The target is a bacteriocin immunity protein, a kind of protein that protects a bacterium from a bacterial toxin.

Target sequence: MITLSGKDLIELLDFISPDRESDPEQLETEVSVIKMDKTFASGEGDIRPPGVYAYLTEYPDEGLYGPLGSAE

The starting binder is a nanobody of 126 residues: QVQLVESGGGLVQAGDSLRLSCAASGRDFSNYVMAWFRQAPGKEREFVAAISLSGRTTYYADSVRGRFTISKDNAKNTVNLRMNSLKSEDTAIYYCAARQGGYVRRNVKPSSYKYWGQGTQVTVSS

Predicted starting complex, target first:
């Protein structure tokens, strides 16, 4: 189970659709959300903490965004 | 929050190569799409290249594709732009820019980027 705050939902929206006001097609972008229970390697040598992460479903090679709630 | 500092600009001759670097302080680059823009005198700032969160996906303006290479080191919080076969029309101030997330191919407008460096001058003489 993944629990998200309203701030987390805004963070995800900005992730998939940063230009949504001028390019509303971005809102059709599919996002996949996963929970990582342990520290993990992100594939480019980055070591990342546990948390909830997102990626573009059709373009997973662009990378993982997160953990959610760290944008402050 | 995120501060970006470009380096590596200078005066070179047409045909030369040059490498620009962008160092970030603050938050981890893993969550940022990074890009280079440039602005020639009397022109609007234009897109040069962008690189995804992971560093594995890149996108280039047509005018530089095949000559310029963007790369990213998330562990060192640096982004590089290797510029080969420079032309006089490459003369500009080059800016490093960052934003959280997004699809790389749609990140070509300056207004899409929240954080900007101060710029580094590249001058290509013929």
């Amino acid at each position: 189970m993944i629990t998200l705050s309203g701030k987390d939902l805004i963070e995800l929206l900005d992730f998939i659709s940063p230009d949504r006001e001028s390019d509303p097609e971005q809102l059709e972008t599919e996002v996949s959300v996963i929970k990582m229970d342990k520290t993990f390697a992100s594939g480019e040598g980055d070591i990342r903490p546990p948390g909830v992460y997102a990626y573009l479903t059709e373009y997973p090679d662009e990378g993982l965004y997160g953990p959610l709630g760290s944008a402050e | 929050q995120v501060q970006l500092v470009e380096s590596g600009g200078g005066l070179v001759q047409a045909g030369d190569s040059l490498r620009l670097s962008c160092a970030a302080s603050g938050r981890d680059f893993s969550n940022y799409v990074m890009a280079w823009f440039r602005q020639a005198p009397g022109k609007e700032r234009e897109f040069v290249a962008a690189i995804s969160l992971s560093g594995r996906t890149t996108y280039y303006a047509d005018s530089v594709r095949g000559r310029f290479t963007i790369s990213k080191d998330n562990a060192k919080n640096t982004v590089n732009l290797r510029m080969n076969s420079l032309k006089s029309e490459d003369t500009a101030i080059y800016y490093c820019a960052a934003r959280q997330g997004g699809y790389v191919r749609r990140n070509v407008k300056p207004s899409s980027y929240k954080y900007w460096g101060q710029g580094t001058q590249v001058t290509v003489s013929s």

The site centres on the target's stretch from Tyr59 to Gly66, which includes the acidic Asp61 and Glu62. Around it lie target Phe15, Pro18, Asp19, Asp46 and Arg48. The nanobody approaches with its three binding loops, CDR1, CDR2 and CDR3, and its residues are numbered sequentially rather than by an antibody scheme. All complexes here are modelled, and all binding outcomes are predictions drawn from them, not measurements.

What does swapping arginine 99 to valine, glutamine 100 to isoleucine and glycine 101 to leucine do to the nanobody's binding?

Result: It severely impairs predicted binding, so the starting design remains the current lead. In the lead's CDR3, Arg99 forms a salt bridge with target Asp19, and Gln100 hydrogen-bonds to target Tyr65. Hydrocarbon side chains can do neither, but the variant cannot be placed reliably on the target, and no single swap can be blamed.

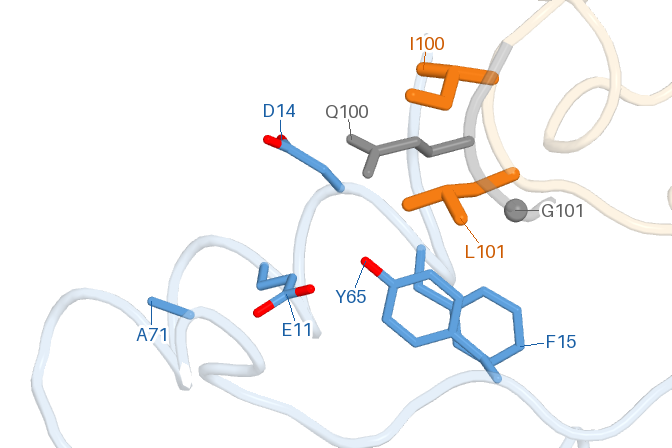
Glycine 101 to leucine and glutamine 100 to isoleucine near target Phe15 and Tyr65, with old side chains gray, new ones orange and target residues blue. Only one of the repeated predictions is pictured each time, with dashes for its possible hydrogen bonds; the discussion ignores those that don't recur across predictions.

How do leucine 53 to alanine, serine 54 to glycine and threonine 57 to serine affect the bound state?

Result: The modelled complex is greatly destabilised. These CDR2 residues originally cover target Asp61, Glu62, Gly63 and Tyr65. With all three trimmed, no dependable binding arrangement emerges, perhaps because the loop loses both surface and stiffness.

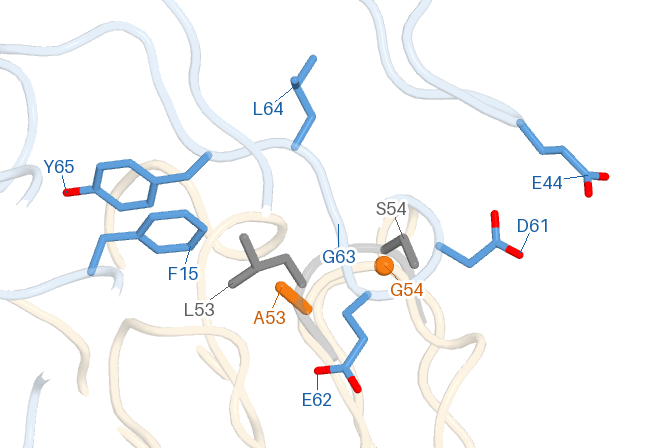
Serine 54 to glycine and leucine 53 to alanine beside target Asp61 through Tyr65.

Would swapping aspartate 28 to asparagine improve on the current lead?

Result: Yes, it is a predicted improvement and is carried forward. In CDR1, Asp28 has no lasting contact, whereas Asn28 hydrogen-bonds to the backbone of target Ser70. The amide is similar in size but can donate a hydrogen bond, and shedding a negative charge may also suit this acidic target.

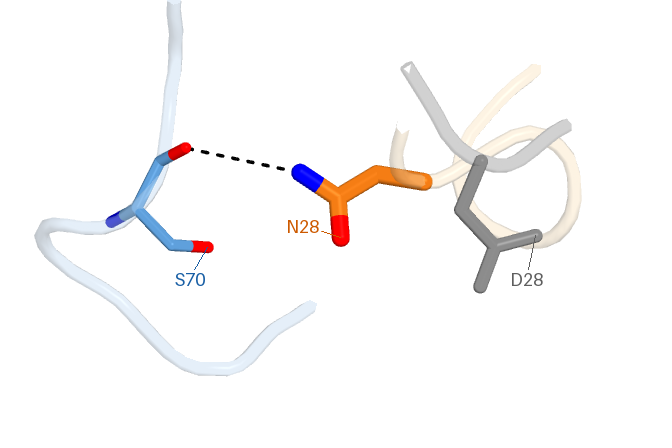
Aspartate 28 to asparagine beside target Ser70.

Could arginine 27 to threonine, serine 30 to alanine and serine 112 to histidine boost binding?

Result: No, they are expected to reduce it. The binder loses the salt bridge from Arg27 to target Glu72, along with hydrogen bonds from Ser30 to target Asp46 and Ser112 to target Asp19. Its Asn28 also releases target Ser70. Any of these losses could contribute.

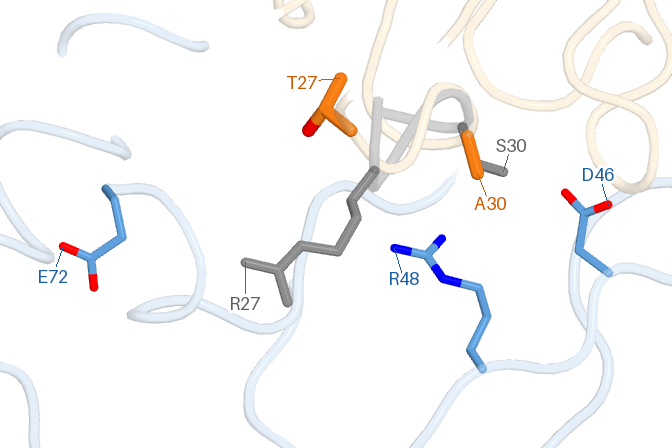
Serine 30 to alanine and arginine 27 to threonine with target Asp46, Arg48 and Glu72.

What does leucine 53 to alanine do on its own?

Result: It sharply weakens predicted binding. Binder Leu53 rests against target Gly63 and Tyr65 while its backbone bonds to that of target Glu62. Alanine could in principle keep the backbone bond, yet the variant finds no convincing fit, suggesting that side-chain bulk anchors the loop.

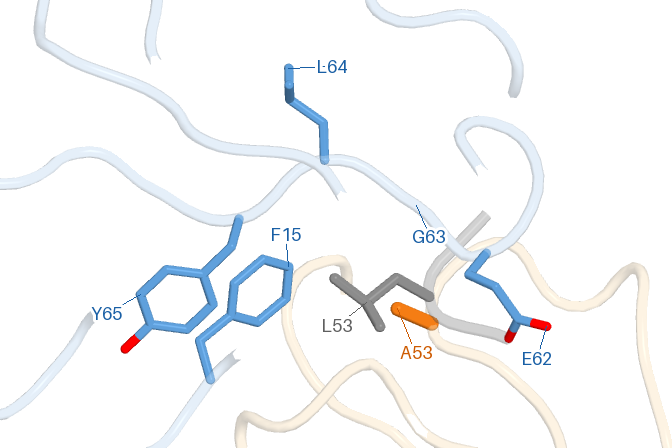
Leucine 53 to alanine with target Phe15, Gly63 and Tyr65.

What is the impact of tyrosine 103 to histidine on the bound state?

Result: The modelled complex is stabilised, and this variant becomes the lead. In CDR3, Tyr103 lies against target Leu56 and Tyr59. The smaller His103 keeps the latter contact and hydrogen-bonds to target Glu62, a natural partner for a ring NH. That apparently outweighs binder Arg99 parting from target Pro18.

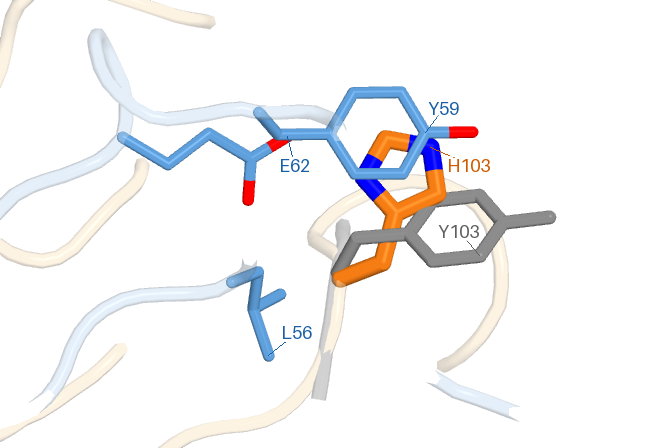
Tyrosine 103 to histidine among target Leu56, Tyr59 and Glu62.

Would glycine 102 to leucine, valine 104 to asparagine and serine 112 to histidine make a better lead?

Result: No, the prediction is a large setback. Binder Leu102 keeps the backbone bond to target Phe15 and adds contact with target Ile16, Pro18 and Leu56. However, binder positions 103 and 104 lose their hydrogen bonds to target Glu62, and 112 loses its bond to target Asp19. The added nonpolar contact seems a poor exchange.

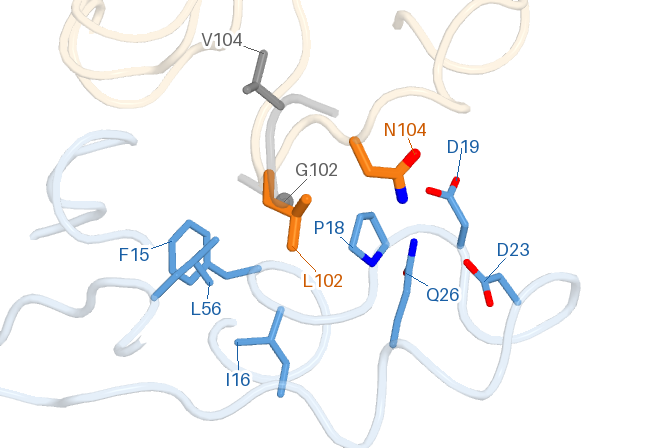
Glycine 102 to leucine and valine 104 to asparagine near target Phe15, Pro18 and Gln26.

Could leucine 53 to methionine, arginine 105 to glycine and serine 112 to asparagine strengthen binding?

Result: Yes, computed binding improves, and all three are kept. The flexible Met53 retains leucine's contacts and also reaches target Phe15 and Leu64. Binder Asn112 preserves the bond to target Asp19, while position 105 has no steady partner before or after. Methionine's broader fit is a plausible cause, though it is not tested alone.

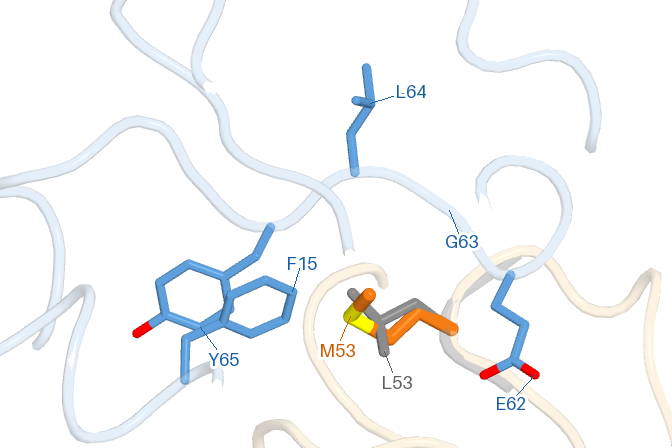
Leucine 53 to methionine against target Phe15 and Glu62 through Tyr65.

What happens to binding with glycine 101 to lysine, valine 104 to lysine and arginine 106 to leucine?

Result: Predicted binding is badly impaired. In the lead, Gly101 skims target Phe15 and Pro18, Val104 holds target Glu62, and Arg106 pairs with target Asp23. Long lysines may not fit here despite the target's acidity, but the variant's position is too uncertain to tell.

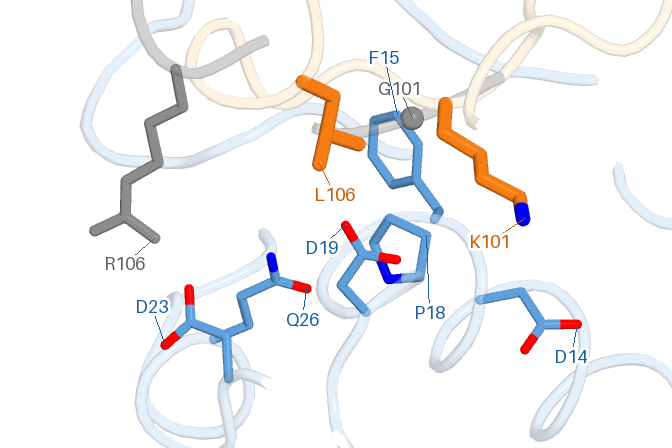
Glycine 101 to lysine and arginine 106 to leucine near target Phe15, Pro18 and Asp23.

How does returning histidine 103 to tyrosine affect the bound state?

Result: The modelled complex is destabilised. The binder's tyrosine now leans toward target Pro18 and Gln26, giving up histidine's contact with target Tyr59 and bond to target Glu62. Swaps in both directions thus favor histidine.

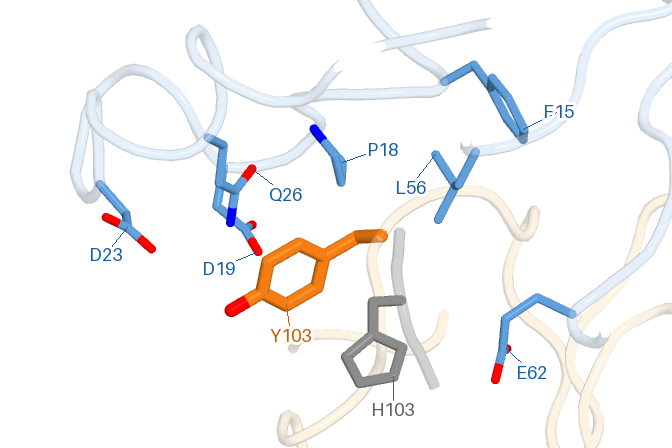
Histidine 103 to tyrosine with target Pro18, Gln26 and Glu62.

Would methionine 53 to asparagine improve the current lead?

Result: No, it is a predicted setback. Binder Asn53 keeps the backbone bond to target Glu62 and adds a bond to the backbone of target Leu64, but no longer meets target Phe15 or Tyr65. Those aromatic rings probably prefer a longer, nonpolar neighbour.

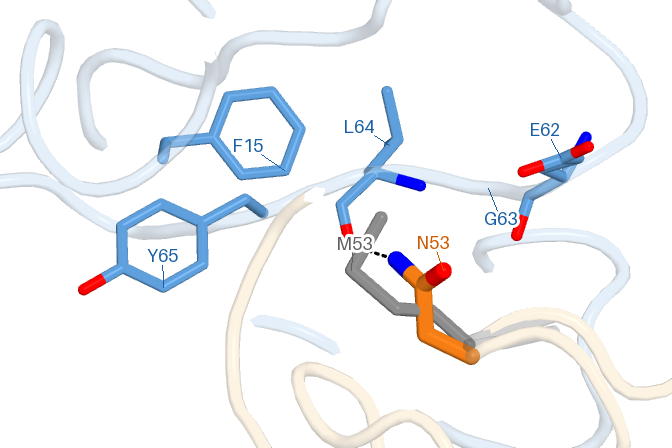
Methionine 53 to asparagine with target Phe15, Leu64 and Tyr65.

Could valine 33 to alanine, arginine 99 to lysine and asparagine 107 to serine boost binding?

Result: Yes, stronger binding is predicted, and this variant takes the lead. The contacts do not explain why. Binder Lys99 only grazes target Pro18 and lacks arginine's salt bridge to target Asp19, while Ala33 and Ser107 make no lasting contact. Binder Arg56 also loses its salt bridge to target Glu44.

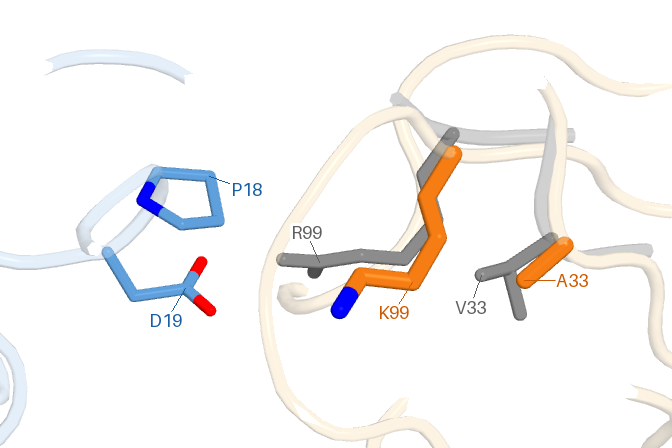
Arginine 99 to lysine and valine 33 to alanine with target Pro18 and Asp19.

What does glycine 105 to threonine do to binding?

Result: It impairs predicted binding. Binder Gly105 just brushes target Glu62, and threonine has no steady partner, so contacts say little. A branched side chain may restrict the shape of CDR3.

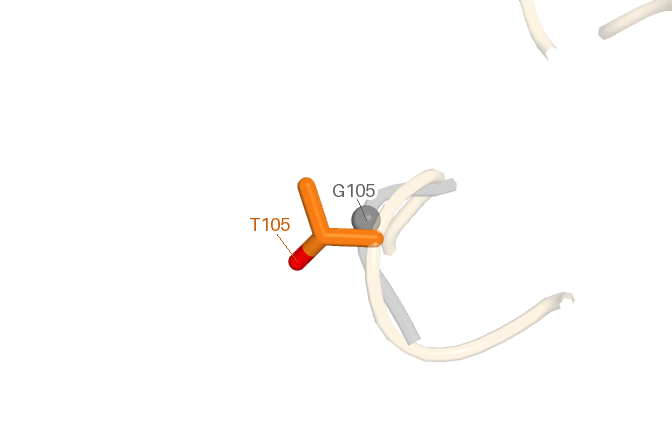
Glycine 105 to threonine, with no target residue near enough to draw.

How does the bound state respond to serine 52 to threonine, threonine 57 to glutamate and glycine 101 to leucine?

Result: It is predicted to be strongly destabilised. Binder Thr52 still meets target Glu62, and Leu101 spreads across target Asp14, Phe15, Pro18 and Tyr65. But Glu57 brings negative charge beside target Asp61, and binder Ser54 and Arg56 lose hydrogen bonds to the target backbone. Repulsion may help unseat CDR2.

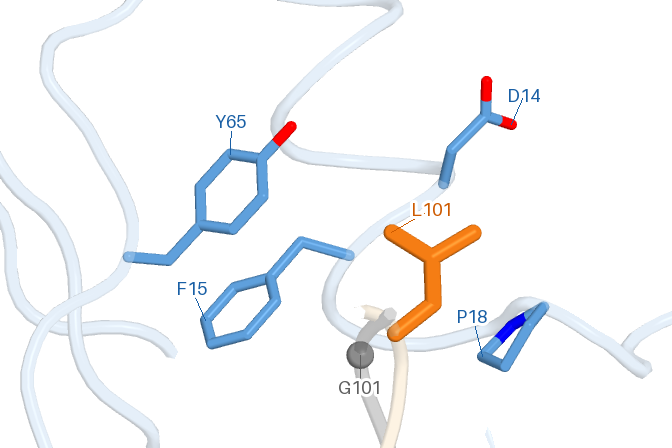
Glycine 101 to leucine among target Asp14, Phe15, Pro18 and Tyr65.

Would the lead benefit from asparagine 31 to tyrosine, serine 54 to arginine and tyrosine 59 to lysine?

Result: No, this is a major predicted setback. The lead hydrogen-bonds through Asn31 to target Arg48 and Gly66, through Ser54 to target Asp61 and Glu62, and through its own Tyr59 to target Glu62. The variant yields no trustworthy placement, possibly because bulky residues at 31 and 54 crowd these close contacts.

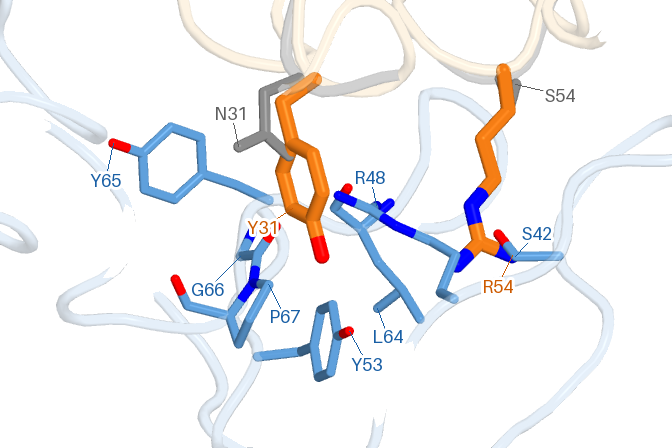
Serine 54 to arginine and asparagine 31 to tyrosine, overlaid on the lead's pose near target Arg48, Tyr65 and Gly66.

Could serine 30 to threonine tighten binding?

Result: No, predicted binding stays about level, and the lead keeps serine. Either hydroxyl bonds to target Asp46. Threonine also touches target Glu44 and Arg48, with no evident net benefit.

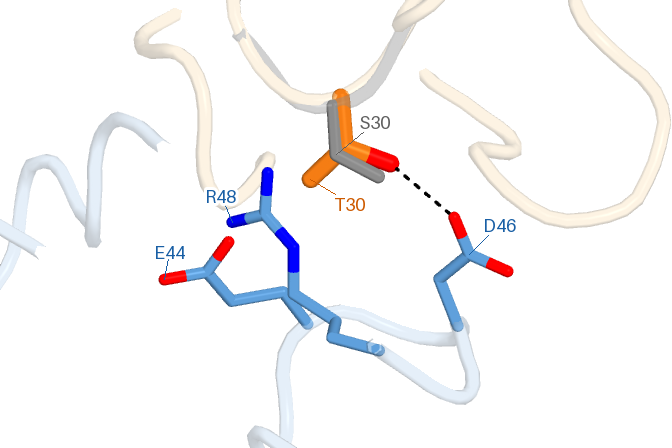
Serine 30 to threonine beside target Glu44, Asp46 and Arg48.

What does serine 52 to arginine do to binding?

Result: It greatly impairs predicted binding. Serine sits against target Glu62, and arginine adds a salt bridge there. Yet binder Met53 loses target Leu64, and binder Ser54 and Arg56 lose bonds to the target backbone. The larger side chain probably displaces its CDR2 neighbours.

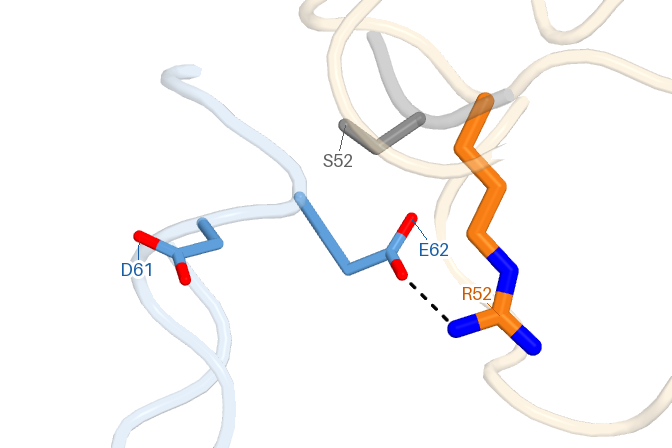
Serine 52 to arginine beside target Asp61 and Glu62.

How does lysine 99 to methionine affect the bound state?

Result: The modelled complex is destabilised, so lysine stays. Both side chains only graze target Pro18, while the hydrogen bond to target Asp19 shifts from binder Asn112 to Ser111. Losing positive charge near that aspartate may matter, although direct contacts do not establish it.

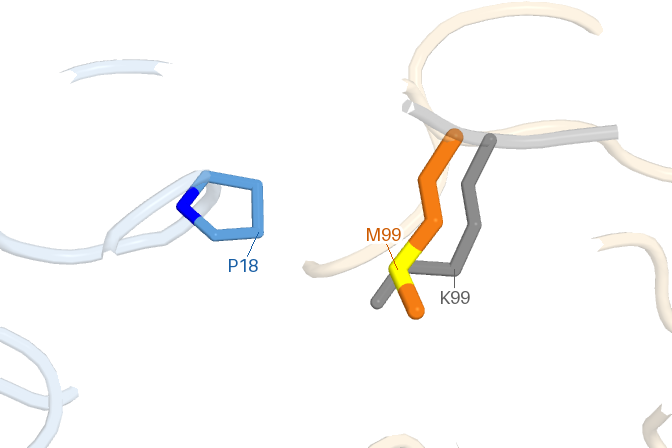
Lysine 99 to methionine near target Pro18.

The best design overall is predicted to bind far better than the start. It carries Asn28, Ala33, Met53, Lys99, His103, Gly105, Ser107 and Asn112.

Final sequence: QVQLVESGGGLVQAGDSLRLSCAASGRNFSNYAMAWFRQAPGKEREFVAAISMSGRTTYYADSVRGRFTISKDNAKNTVNLRMNSLKSEDTAIYYCAAKQGGHVGRSVKPSNYKYWGQGTQVTVSS

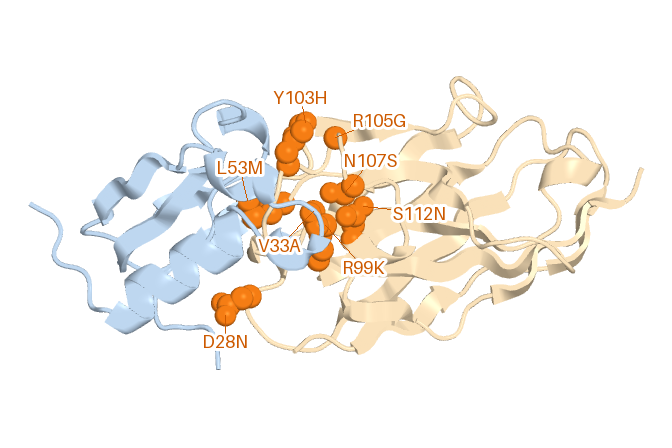
The whole final complex, with the target pale blue, the binder pale orange and side chains that differ from the start as orange spheres.

What does this target want from a binder?

The predictions favor a CDR2 fitted closely to target Asp61 through Tyr65, with a sizeable nonpolar side chain at binder position 53, a small one at 52, and Ser54 bonding to the target backbone. In CDR3, they favor His103 and Val104 engaging target Glu62, the Gly102 backbone meeting target Phe15, serine or asparagine at 112 for target Asp19, and lysine over methionine at 99. In CDR1, they favor neutral polar groups: Asn28 for target Ser70, a hydroxyl at 30 for target Asp46, and Asn31 for target Arg48 and Gly66.

The predictions disfavor alanine or asparagine at binder position 53, arginine at 52 and threonine at 105. Bulk at 101, glutamate at 57 and histidine at 112 also look unfavorable, though they appear only in combined swaps. On this acidic target, even a new salt bridge seems not to pay if it disturbs the hydrogen bonds to the backbone of Asp61 and Glu62.